Mutations of an Antibody Fv at the Surface of an AMP-Binding Enzyme

The target is an AMP-binding enzyme from Microbacteriaceae, possibly one domain of the full protein.

Target sequence: MERALASLPGCEACCAVALPDSKLGSIVAVVVEGDADALPTKAQMLGHLRAHLAPQFVPHRLYRAQLLPRTAGGKIRRAAVLDLVTAGEAVRL

Starting VH and VL, each numbered sequentially along its own chain: VH: QVQLVQSGAEVRKPGASTKVSCKASGYSFTEHAIHWVRQAPGQGLEWMGIIVPFDGSATYAQKLQGRVTMTRDTSTSTVYMELSSLRSEDTAVYYCARTHEPEEGKENPEDYWGQGTLVTVSS VL: QSVLTQPSSVSGTPGQRVTISCSGSSSNIGRANVNWYQQLPGTAPKLLIYGNNKRASGVPDRFSGSKSGTSASLAISGLQSEDEADYYCAAYDLSLRASVFGGGTKLTVL

Predicted structure:
Amino acid sequence: MERALASLPGCEACCAVALPDSKLGSIVAVVVEGDADALPTKAQMLGHLRAHLAPQFVPHRLYRAQLLPRTAGGKIRRAAVLDLVTAGEAVRL
Amino acid sequence: QVQLVQSGAEVRKPGASTKVSCKASGYSFTEHAIHWVRQAPGQGLEWMGIIVPFDGSATYAQKLQGRVTMTRDTSTSTVYMELSSLRSEDTAVYYCARTHEPEEGKENPEDYWGQGTLVTVSS
Amino acid sequence: QSVLTQPSSVSGTPGQRVTISCSGSSSNIGRANVNWYQQLPGTAPKLLIYGNNKRASGVPDRFSGSKSGTSASLAISGLQSEDEADYYCAAYDLSLRASVFGGGTKLTVL
């Protein structure tokens, strides 16, 4: 999911997280770093993902966040991204 | 309609514990996180932590780590906040809240707050 | 000490425009959205502004928010007596992995 979306210009910084869902038990969401006017549209992101992934691997949700939390070495911290989504700090697309 | 209804006011002695309940209704309980926020008399708002009712996971404010536990009961759609080793400075109104979840194309979201629970710690 | 800094009080007269400042850091306001809450005496806080500058449900358009760098501002135009309340800014802090509040501002309508 992350590699497939990251190949779309503007989506190079993204992170997949697992979220609870009452219907499916757990779903996968991808959070993309960027502002709304700098990112591809939701439709462009989904079209790109569907062209590169089997249907069962397309994420259920997309979010954007202004900045994704990183380590001092620059690696995106998945647990901190999950915290960000849980706290309502990412915008659901 | 979404409601969060909290347990009634409590008086405790220093060193005791308190456990405040927050019963949710009007929405799918396990799909939304609940925050706890407190406010000492005449003071501002202080974030205490957040619980995810689906799996019971919680994150706490650093200054309360070790004294606070947040739990839930999915069968009653209720979250609980327990604060131990109470001190006089823990006297406050305790709120539970389901805060807004921003979504593109949706405008004018709401927060939902419980009515507050006064916990008084006095010797 | 609050992580976010607000003036302790602000005053204005009916019809005027007032602003309430909120000063943070690159770990919170600089990297995360700012929310504003109104608290009337004896009540739970009410969301006014989310996402830096968007109004919550039922909030009149005379309330507006803005953000620049590590600071945010709430503006109230056409001040009314019912606007007398306490106002809090809030933001997520990426370093603390926690929500943080300002110390609150008491708005007095003269």
């Amino acid at each position: 999911m992350e590699r497939a979306l990251a190949s779309l210009p503007g989506c190079e910084a993204c992170c997949a997280v697992a979220l609870p869902d009452s219907k499916l038990g757990s779903i996968v969401a991808v959070v993309v770093e960027g502002d709304a006017d700098a990112l591809p549209t939701k439709a462009q992101m989904l079209g790109h993902l569907r062209a590169h992934l089997a249907p069962q691997f397309v994420p259920h949700r997309l979010y954007r966040a202004q900045l994704l939390p990183r380590t001092a070495g620059g690696k995106i911290r998945r647990a901190a991204v999950l915290d960000l989504v849980t706290a309502g700090e990412a915008v659901r697309l | 309609q979404v409601q969060l209804v909290q347990s009634g006011a409590e008086v405790r002695k220093p060193g005791a514990s308190t456990k405040v309940s927050c019963k949710a209704s009007g929405y799918s309980f396990t799909e939304h996180a609940i925050h706890w926020v407190r406010q000492a008399p005449g003071q501002g708002l202080e974030w205490m932590g957040i619980i995810v009712p689906f799996d019971g996971s919680a994150t706490y404010a650093q200054k309360l780590q070790g004294r606070v536990t947040m739990t839930r009961d999915t069968s009653t759609s209720t979250v609980y906040m327990e604060l131990s080793s109470l001190r006089s400075e823990d006297t406050a109104v305790y709120y539970c809240a389901r805060t807004h979840e921003p979504e593109e194309g949706k405008e004018n979201p709401e927060d939902y707050w419980g009515q507050g629970t006064l916990v008084t710690v006095s010797s | 000490q609050s992580v976010l800094t607000q003036p302790s009080s602000v005053s204005g007269t009916p019809g005027q425009r007032v602003t309430i400042s909120c000063s943070g850091s690159s770990s919170n306001i600089g990297r995360a959205n700012v929310n504003w809450y109104q608290q009337l005496p004896g009540t739970a806080p009410k969301l006014l502004i989310y996402g830096n500058n968007k109004r919550a449900s039922g909030v009149p358009d005379r309330f507006s928010g803005s953000k620049s760098g590590t600071s945010a501002s709430l503006a109230i135009s056409g001040l009314q007596s019912e606007d007398e309340a306490d106002y809090y800014c809030a933001a997520y802090d990426l370093s603390l992995r926690a929500s943080v509040f300002g110390g609150g501002t008491k708005l007095t309508v003269l």

All structures and binding effects described here are computed predictions, not laboratory measurements.

1. The first mutant carries F54A in CDR-H2 of VH. It is a much poorer predicted binder than the parent, which at this point is the starting design. In the parent, Phe54 packs against Pro20 and Gly25 of the target. The modelled structure does not place the mutant reliably, so no contacts can be assigned to Ala54. A plausible reason is the loss of aromatic surface against Pro20, at least in the binding pose of this parent. Phe54 is retained.

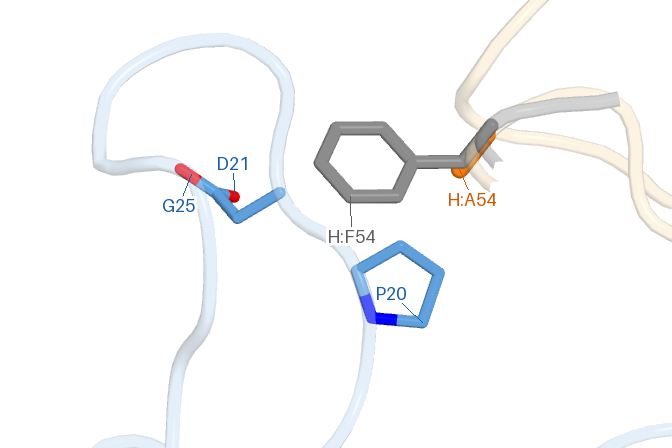
Close-up of VH F54A laid onto the earlier design's pose, with the old side chain in gray, the new one in orange, and target residues Pro20, Asp21 and Gly25 in blue. Each close-up shows one of several predicted models, with close polar atoms joined by dashes; the discussion ignores those that don't recur across predictions.

2. E104P, in CDR-H3 of VH, is predicted to be strongly deleterious. Glu104 of the parent forms a salt bridge with Arg64 of the target, packs against Leu93, and shares a backbone-to-backbone hydrogen bond with Arg92. No dependable pose is available for the mutant. Proline has no charge to offer Arg64, and this probably contributes to the loss. The parent is unchanged.

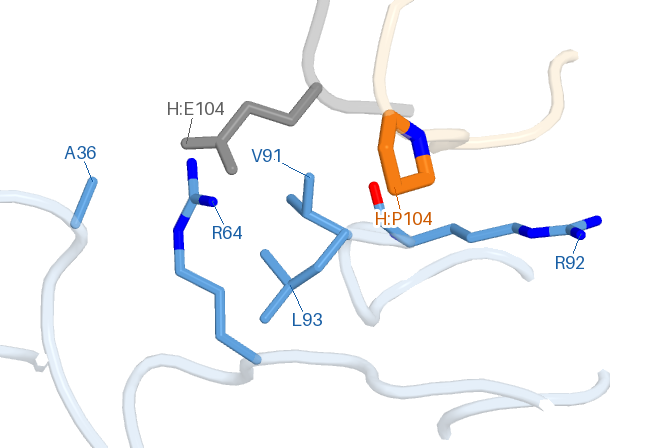
Close-up of VH E104P laid onto the earlier design's pose, with target residues Ala36, Arg64, Val91, Arg92 and Leu93.

3. This mutant combines A33S in CDR-H1 and T99Q in CDR-H3 of VH with L94I in CDR-L3 of VL. Together they make a poorer predicted binder than the parent. Ala33 and Thr99 make only slight contact with the target, at Thr86 and Ala87 respectively, whereas Leu94 of VL packs against Pro69. None of the three new side chains can be positioned with confidence. Since the mutations are tested together, the loss cannot be assigned to any one of them, and the contacts do not explain it. All three are set aside.

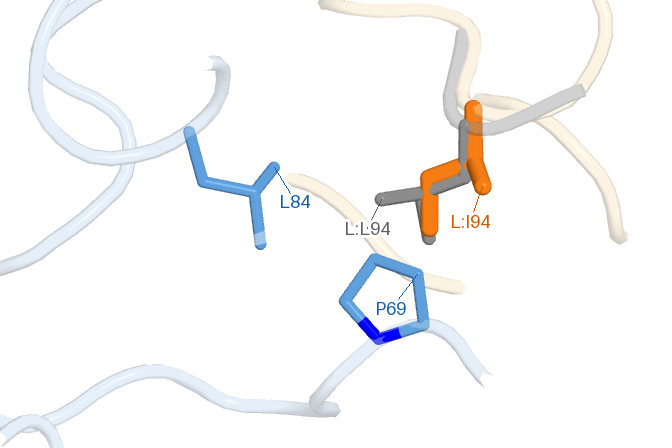
Close-up of VL L94I, with target residues Pro69 and Leu84.

4. In CDR-L3 of VL, R97Y gives a much poorer predicted binder. The parent's Arg97 lies between opposing influences: it forms a salt bridge with Asp83 of the target, but also sits close to the like-charged Arg77. Tyrosine would relieve the repulsion, yet it also gives up the positive charge that pairs with Asp83, and this second effect may dominate. The mutant's own contacts remain uncertain. Arg97 stays.

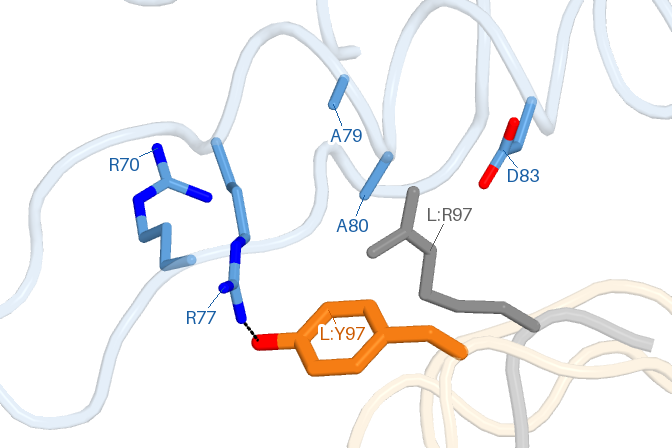
Close-up of VL R97Y, with target residues Arg70, Arg77, Ala79, Ala80 and Asp83.

5. E31R reverses the charge of a CDR-H1 residue in VH, and is predicted to be deleterious. In the parent, Glu31 packs against Ser22 of the target and hydrogen-bonds to it, although it also lies near Asp21, which carries the same negative charge. By charge alone, arginine should suit Asp21 better. The prediction runs the other way, and without a trustworthy pose for the mutant the contacts do not explain why. The parent keeps Glu31.

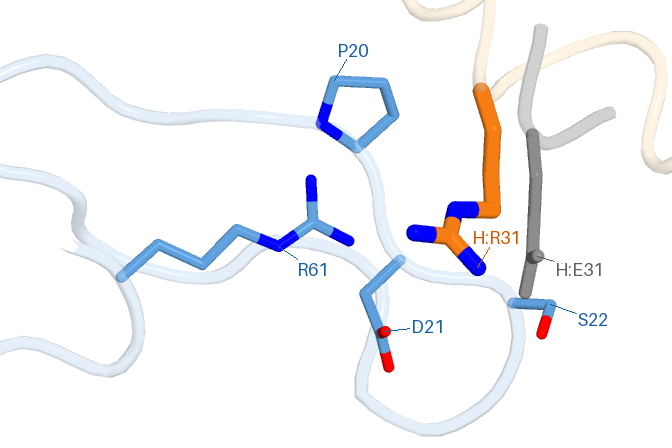
Close-up of VH E31R, with target residues Pro20, Asp21, Ser22 and Arg61.

6. The next mutation, E104I, returns to the CDR-H3 position of VH already tested with proline. The mutant is again a much poorer predicted binder than the parent. At stake are the same contacts of Glu104: the salt bridge with Arg64, the packing on Leu93 and the backbone pairing with Arg92. Isoleucine offers hydrophobic surface but no charge, so the missing partner for Arg64 is a likely cause, as it is for proline. The model gives no firm position for Ile104, and the mutation is dropped.

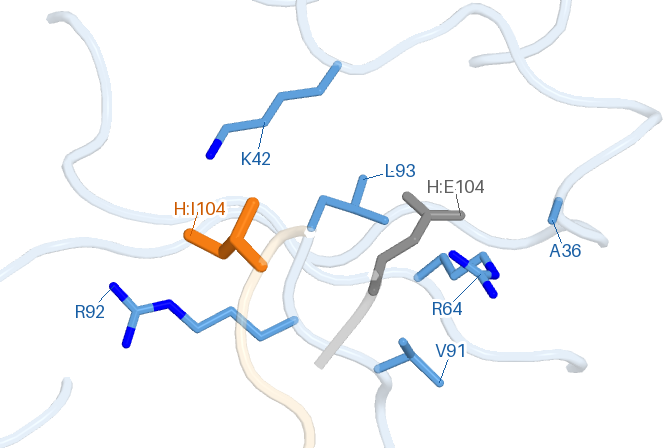
Close-up of VH E104I laid onto the earlier design's pose, with target residues Ala36, Lys42, Arg64, Val91, Arg92 and Leu93.

7. E101Q, also in CDR-H3 of VH, yields a better predicted binder and becomes part of the parent. Glu101 has no steady contact with the target, whereas the side chain of Gln101 hydrogen-bonds to the backbone of Ala90. The whole pose shifts as well. In VH, Phe54 now packs on Ser22, Thr99 packs on Ala87, and His100 hydrogen-bonds to the backbone of Gly88, while Glu31 loses its contacts with Ser22 and its unfavorable proximity to Asp21. The neutral, polar amide seems to suit this stretch of exposed backbone, though the shift may account for part of the gain.

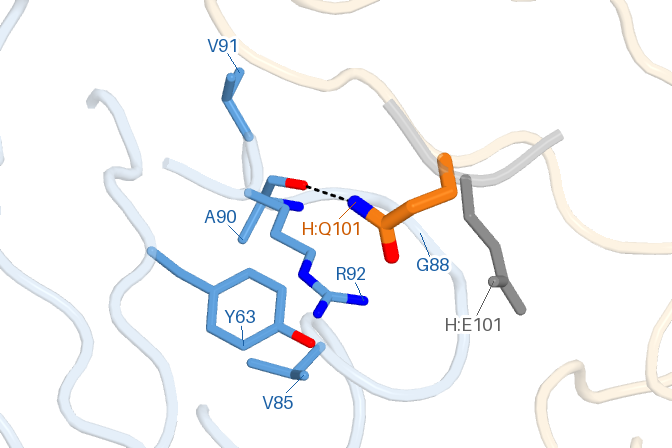
Close-up of VH E101Q, with target residues Tyr63, Val85, Gly88, Ala90, Val91 and Arg92.

8. E104I is tested a second time in VH, now beside Gln101. It is still predicted to be strongly deleterious. Glu104 has kept its salt bridge with Arg64, its packing on Leu93 and its backbone hydrogen bond with Arg92 in the shifted pose, and once more the isoleucine mutant cannot be placed reliably. The agreement between the two backgrounds supports the inference that an acidic side chain matters opposite Arg64. The parent still carries Glu104.

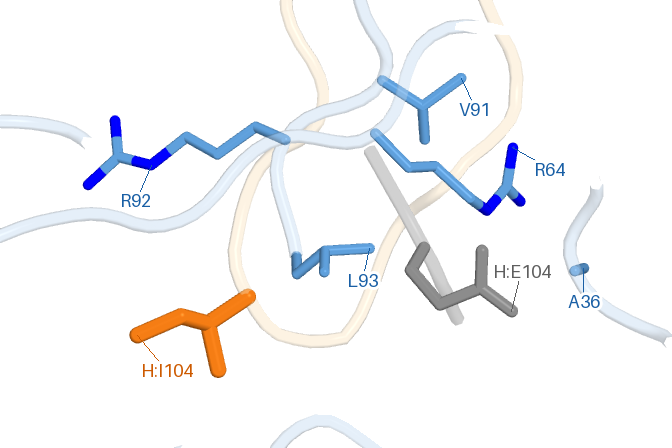
Close-up of VH E104I laid onto the earlier design's pose, with target residues Ala36, Arg64, Val91, Arg92 and Leu93.

9. L94Q replaces a hydrophobic residue of CDR-L3 in VL with a polar one, and is predicted to be beneficial. Leu94 packs against Pro69 and Arg77 of the target. Gln94 preserves both of these contacts, and its side chain adds a hydrogen bond to the backbone of Arg70. The gain probably reflects this added polar contact, made without giving up the packing. The mutation is carried forward, so the parent now holds E101Q in VH and L94Q in VL.

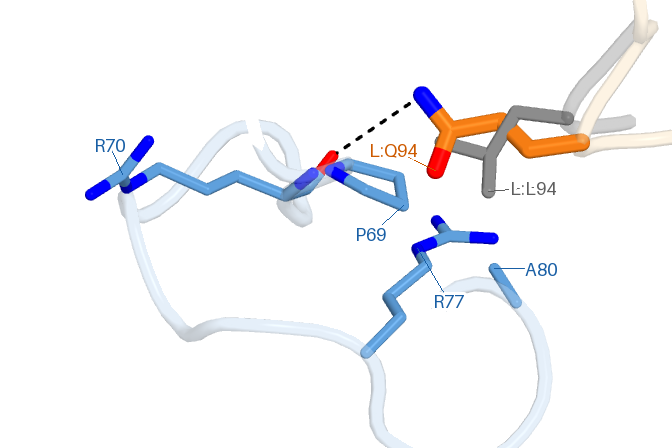
Close-up of VL L94Q, with target residues Pro69, Arg70, Arg77 and Ala80.

10. Here H100W and P102L in CDR-H3 of VH are combined with Q94E in CDR-L3 of VL. The mutant is a poorer predicted binder than the parent. Trp100 loses the hydrogen bond that His100 makes to the backbone of Gly88, and only grazes Ala87, Gly88 and Glu89. Leu102 retains the packing on Val91 and the backbone hydrogen bond with Arg92. Glu94 still reaches Pro69 and the backbone of Arg70, but no longer packs on Arg77. Elsewhere, Glu103 of VH stops packing on Arg92. The lost contacts fit the poorer prediction, but the three mutations cannot be separated, and none is kept.

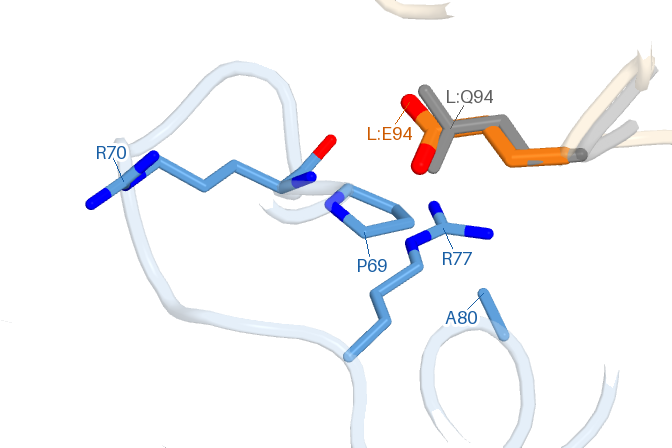
Close-up of VL Q94E, with target residues Pro69, Arg70, Arg77 and Ala80.

11. N35T, in CDR-L1 of VL, is predicted to be strongly deleterious. Asn35 of the parent hydrogen-bonds to Glu89 of the target, whereas Thr35 makes only marginal contact with the same residue. Threonine is also polar, but it is smaller and lacks the amide group, which may be why it does not replace the hydrogen bond. Asn35 remains in the parent.

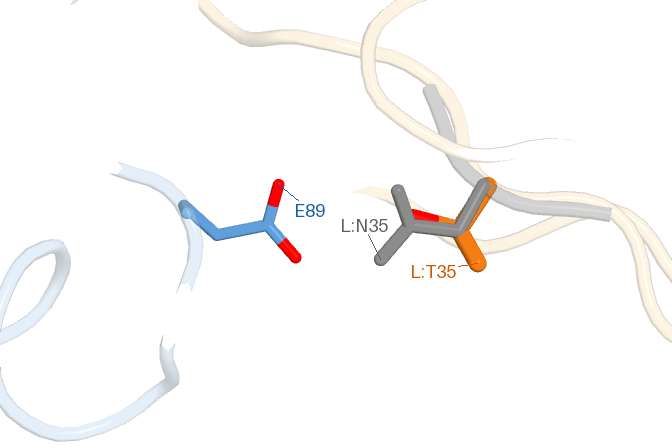
Close-up of VL N35T, with target residue Glu89.

12. For Y92M, in CDR-L3 of VL, the prediction is essentially neutral. Tyr92 packs on Ala80, Asp83 and Leu84 of the target and hydrogen-bonds to Asp83. Met92 loses the hydrogen bond and the contact with Ala80, but packs on Asp83, Leu84, Ala87 and Glu89. Two contacts also appear elsewhere: Phe54 of VH packs on Gly25, and Asn33 of VL hydrogen-bonds to the backbone of Glu89. The broader hydrophobic packing of methionine may offset the lost polar contact. With no clear gain, the parent keeps tyrosine.

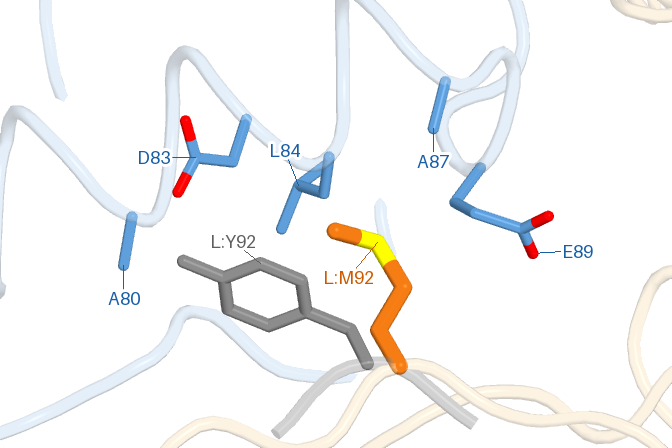
Close-up of VL Y92M, with target residues Ala80, Asp83, Leu84, Ala87 and Glu89.

13. N35I revisits the CDR-L1 position of VL that faces Glu89. This mutant, too, is a much poorer predicted binder than the parent. Isoleucine has a nonpolar side chain and cannot supply the hydrogen bond that Asn35 makes to Glu89, which is the likeliest reason for the loss. No reliable pose shows what Ile35 does instead. The parent is unchanged.

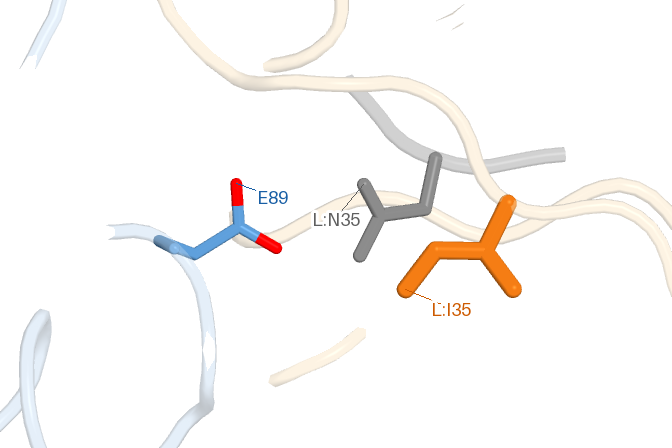
Close-up of VL N35I, with target residue Glu89.

14. F54A, in CDR-H2 of VH, is tested again, this time in the parent carrying Gln101 and Gln94. Now it gives a better predicted binder, and it is carried forward. Phe54 packs on Pro20, Asp21 and Ser22 of the target, while Ala54 keeps only Pro20. Its VH neighbors gain contacts, however: Thr30 packs on Ser22 and hydrogen-bonds to it, and Val52 packs on Pro20. The smaller side chain may leave room for them. The same mutation is strongly unfavorable in the starting design, so its effect depends on the background. The shifted pose is a possible cause, but no mutant isolates it.

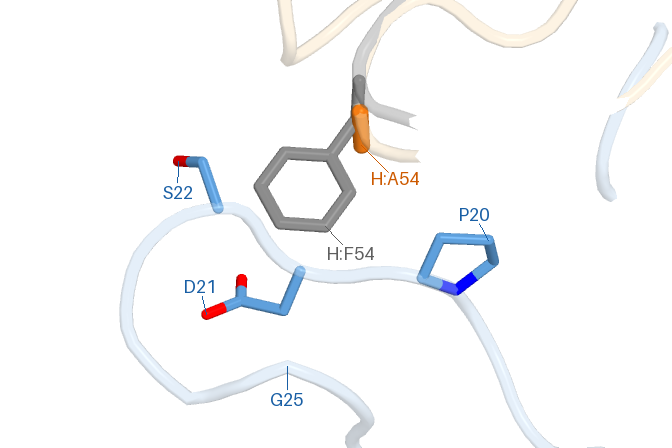
Close-up of VH F54A, with target residues Pro20, Asp21, Ser22 and Gly25.

15. Three mutations enter together: P102E and N108R in CDR-H3 of VH, and A32L in CDR-L1 of VL. The combination is predicted to be beneficial, and all three join the parent. Glu102 maintains the packing on Val91 and the backbone hydrogen bond with Arg92 that Pro102 makes. Residue 108 has no steady target contact either before or after. Leu32 gains packing on Pro69, where Ala32 has no steady contact. Next to it, Arg31 of VL acquires a salt bridge with Glu33 and a hydrogen bond to the backbone of Leu68, despite its proximity to the like-charged Arg70. The new contacts lie on the VL side, which may point to A32L, but the contributions are not isolated.

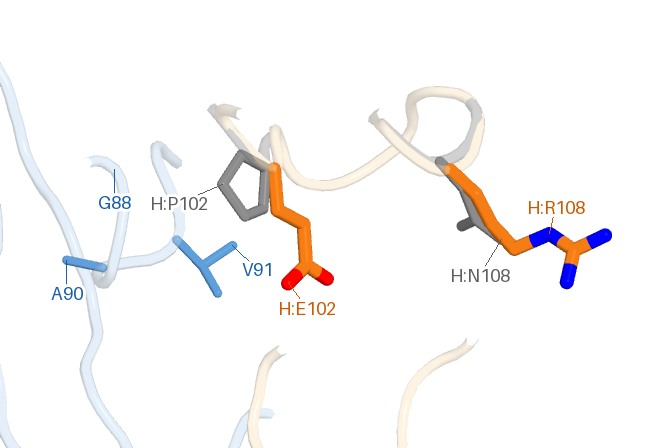
Close-up of VH P102E and N108R, with target residues Gly88, Ala90 and Val91.

16. T30S is a conservative mutation in CDR-H1 of VH, and is predicted to be neutral. Thr30 packs on Ser22 of the target and hydrogen-bonds to it, while Ser30 makes only a weak contact there. The lack of any clear penalty suggests that this contact at the edge of Pro20 to Ser22 contributes little by itself. The parent retains threonine.

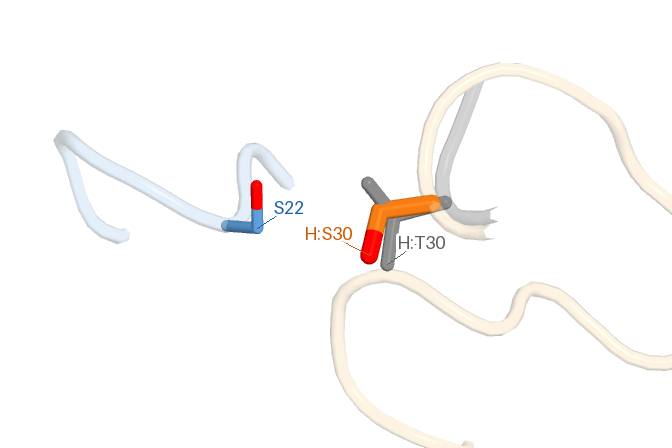
Close-up of VH T30S, with target residue Ser22.

17. This mutant joins T99V in CDR-H3 of VH to R31S in CDR-L1 and Y92N in CDR-L3 of VL. It is a poorer predicted binder than the parent. Val99 no longer packs on Ala87. Ser31 gives up the salt bridge with Glu33, the hydrogen bond to the backbone of Leu68 and the packing on Arg70, leaving a faint contact with Leu67. Asn92 exchanges the contacts of Tyr92 with Ala80, Asp83 and Leu84 for a hydrogen bond to Glu89, to which Asn33 of VL now also hydrogen-bonds. Ile50 of VH loses its packing on Ala87, and Gln94 of VL its hydrogen bond to the backbone of Arg70. The losses outnumber the gains, but no single mutation can be held responsible. All three are rejected.

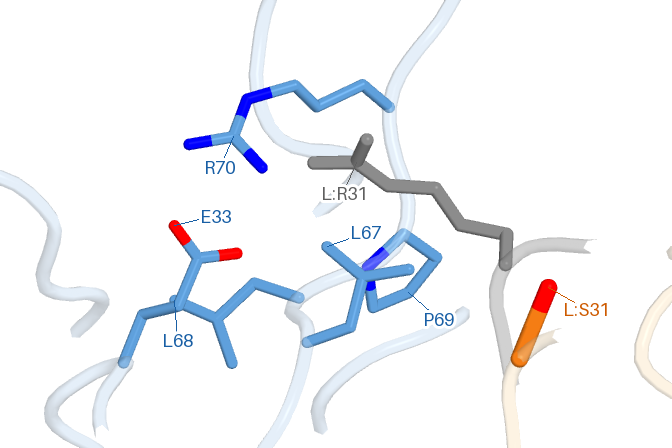
Close-up of VL R31S, with target residues Glu33, Leu67, Leu68, Pro69 and Arg70.

18. E102D, in CDR-H3 of VH, shortens an acidic side chain while preserving its charge. It is nevertheless a much poorer predicted binder than the parent. Glu102 packs on Val91 and shares a backbone-to-backbone hydrogen bond with Arg92, but the position of Asp102 is not modelled with confidence. Loss of negative charge cannot be the cause, and the available contacts do not otherwise explain so large an effect. Glu102 is kept.

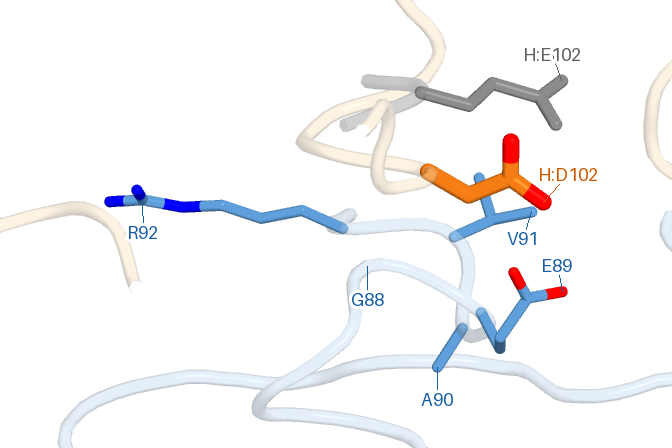
Close-up of VH E102D laid onto the earlier design's pose, with target residues Gly88, Glu89, Ala90, Val91 and Arg92.

The best design overall is therefore the triple mutant of paragraph 15. It carries F54A, E101Q, P102E and N108R in VH, and A32L and L94Q in VL, and is a much better predicted binder than the starting design.

Final VH and VL: VH: QVQLVQSGAEVRKPGASTKVSCKASGYSFTEHAIHWVRQAPGQGLEWMGIIVPADGSATYAQKLQGRVTMTRDTSTSTVYMELSSLRSEDTAVYYCARTHQEEEGKERPEDYWGQGTLVTVSS VL: QSVLTQPSSVSGTPGQRVTISCSGSSSNIGRLNVNWYQQLPGTAPKLLIYGNNKRASGVPDRFSGSKSGTSASLAISGLQSEDEADYYCAAYDQSLRASVFGGGTKLTVL

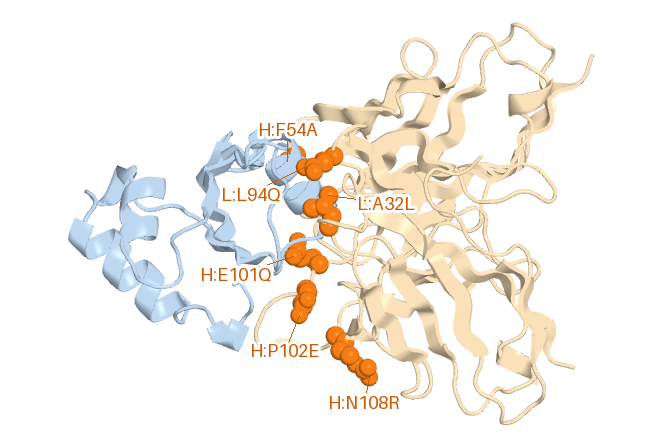
The whole final complex, with the target in pale blue, the binder in pale orange, and the side chains that differ from the start as orange spheres.

What the predictions favor at this target is, first, a set of well-matched polar contacts. VH position 104 calls for an acidic side chain opposite Arg64: proline and isoleucine are both strongly unfavorable there, the latter in two backgrounds. VL position 97 favors arginine, which pairs with Asp83, over tyrosine. VL position 35 favors asparagine, which hydrogen-bonds to Glu89, over threonine or isoleucine. Glutamine serves well at VH 101 and VL 94, where it reaches the backbone of Ala90 and Arg70 respectively, and at VL 94 it also keeps its packing on Pro69 and Arg77.

Around Pro20, a small residue at VH 54 is favored in the later background but not in the original one, so the choice there should be tested in context. Nearby, VH 30 accepts threonine or serine. At VL 92, tyrosine and methionine are predicted to be about equal, which suggests that packing near Asp83 and Leu84 can be achieved in more than one way.

Other preferences are less certain. Leucine at VL 32 and arginine at VL 31 make promising contacts with Pro69 and Glu33, but the evidence for each comes from combined mutations. Glutamate at VH 102 is strongly preferred to aspartate, for reasons the contacts do not reveal. The mutations most worth avoiding are those that remove the charge facing Arg64 or Asp83, or the hydrogen bond to Glu89. Matching charge alone is no guarantee, as arginine at VH 31 near Asp21 shows.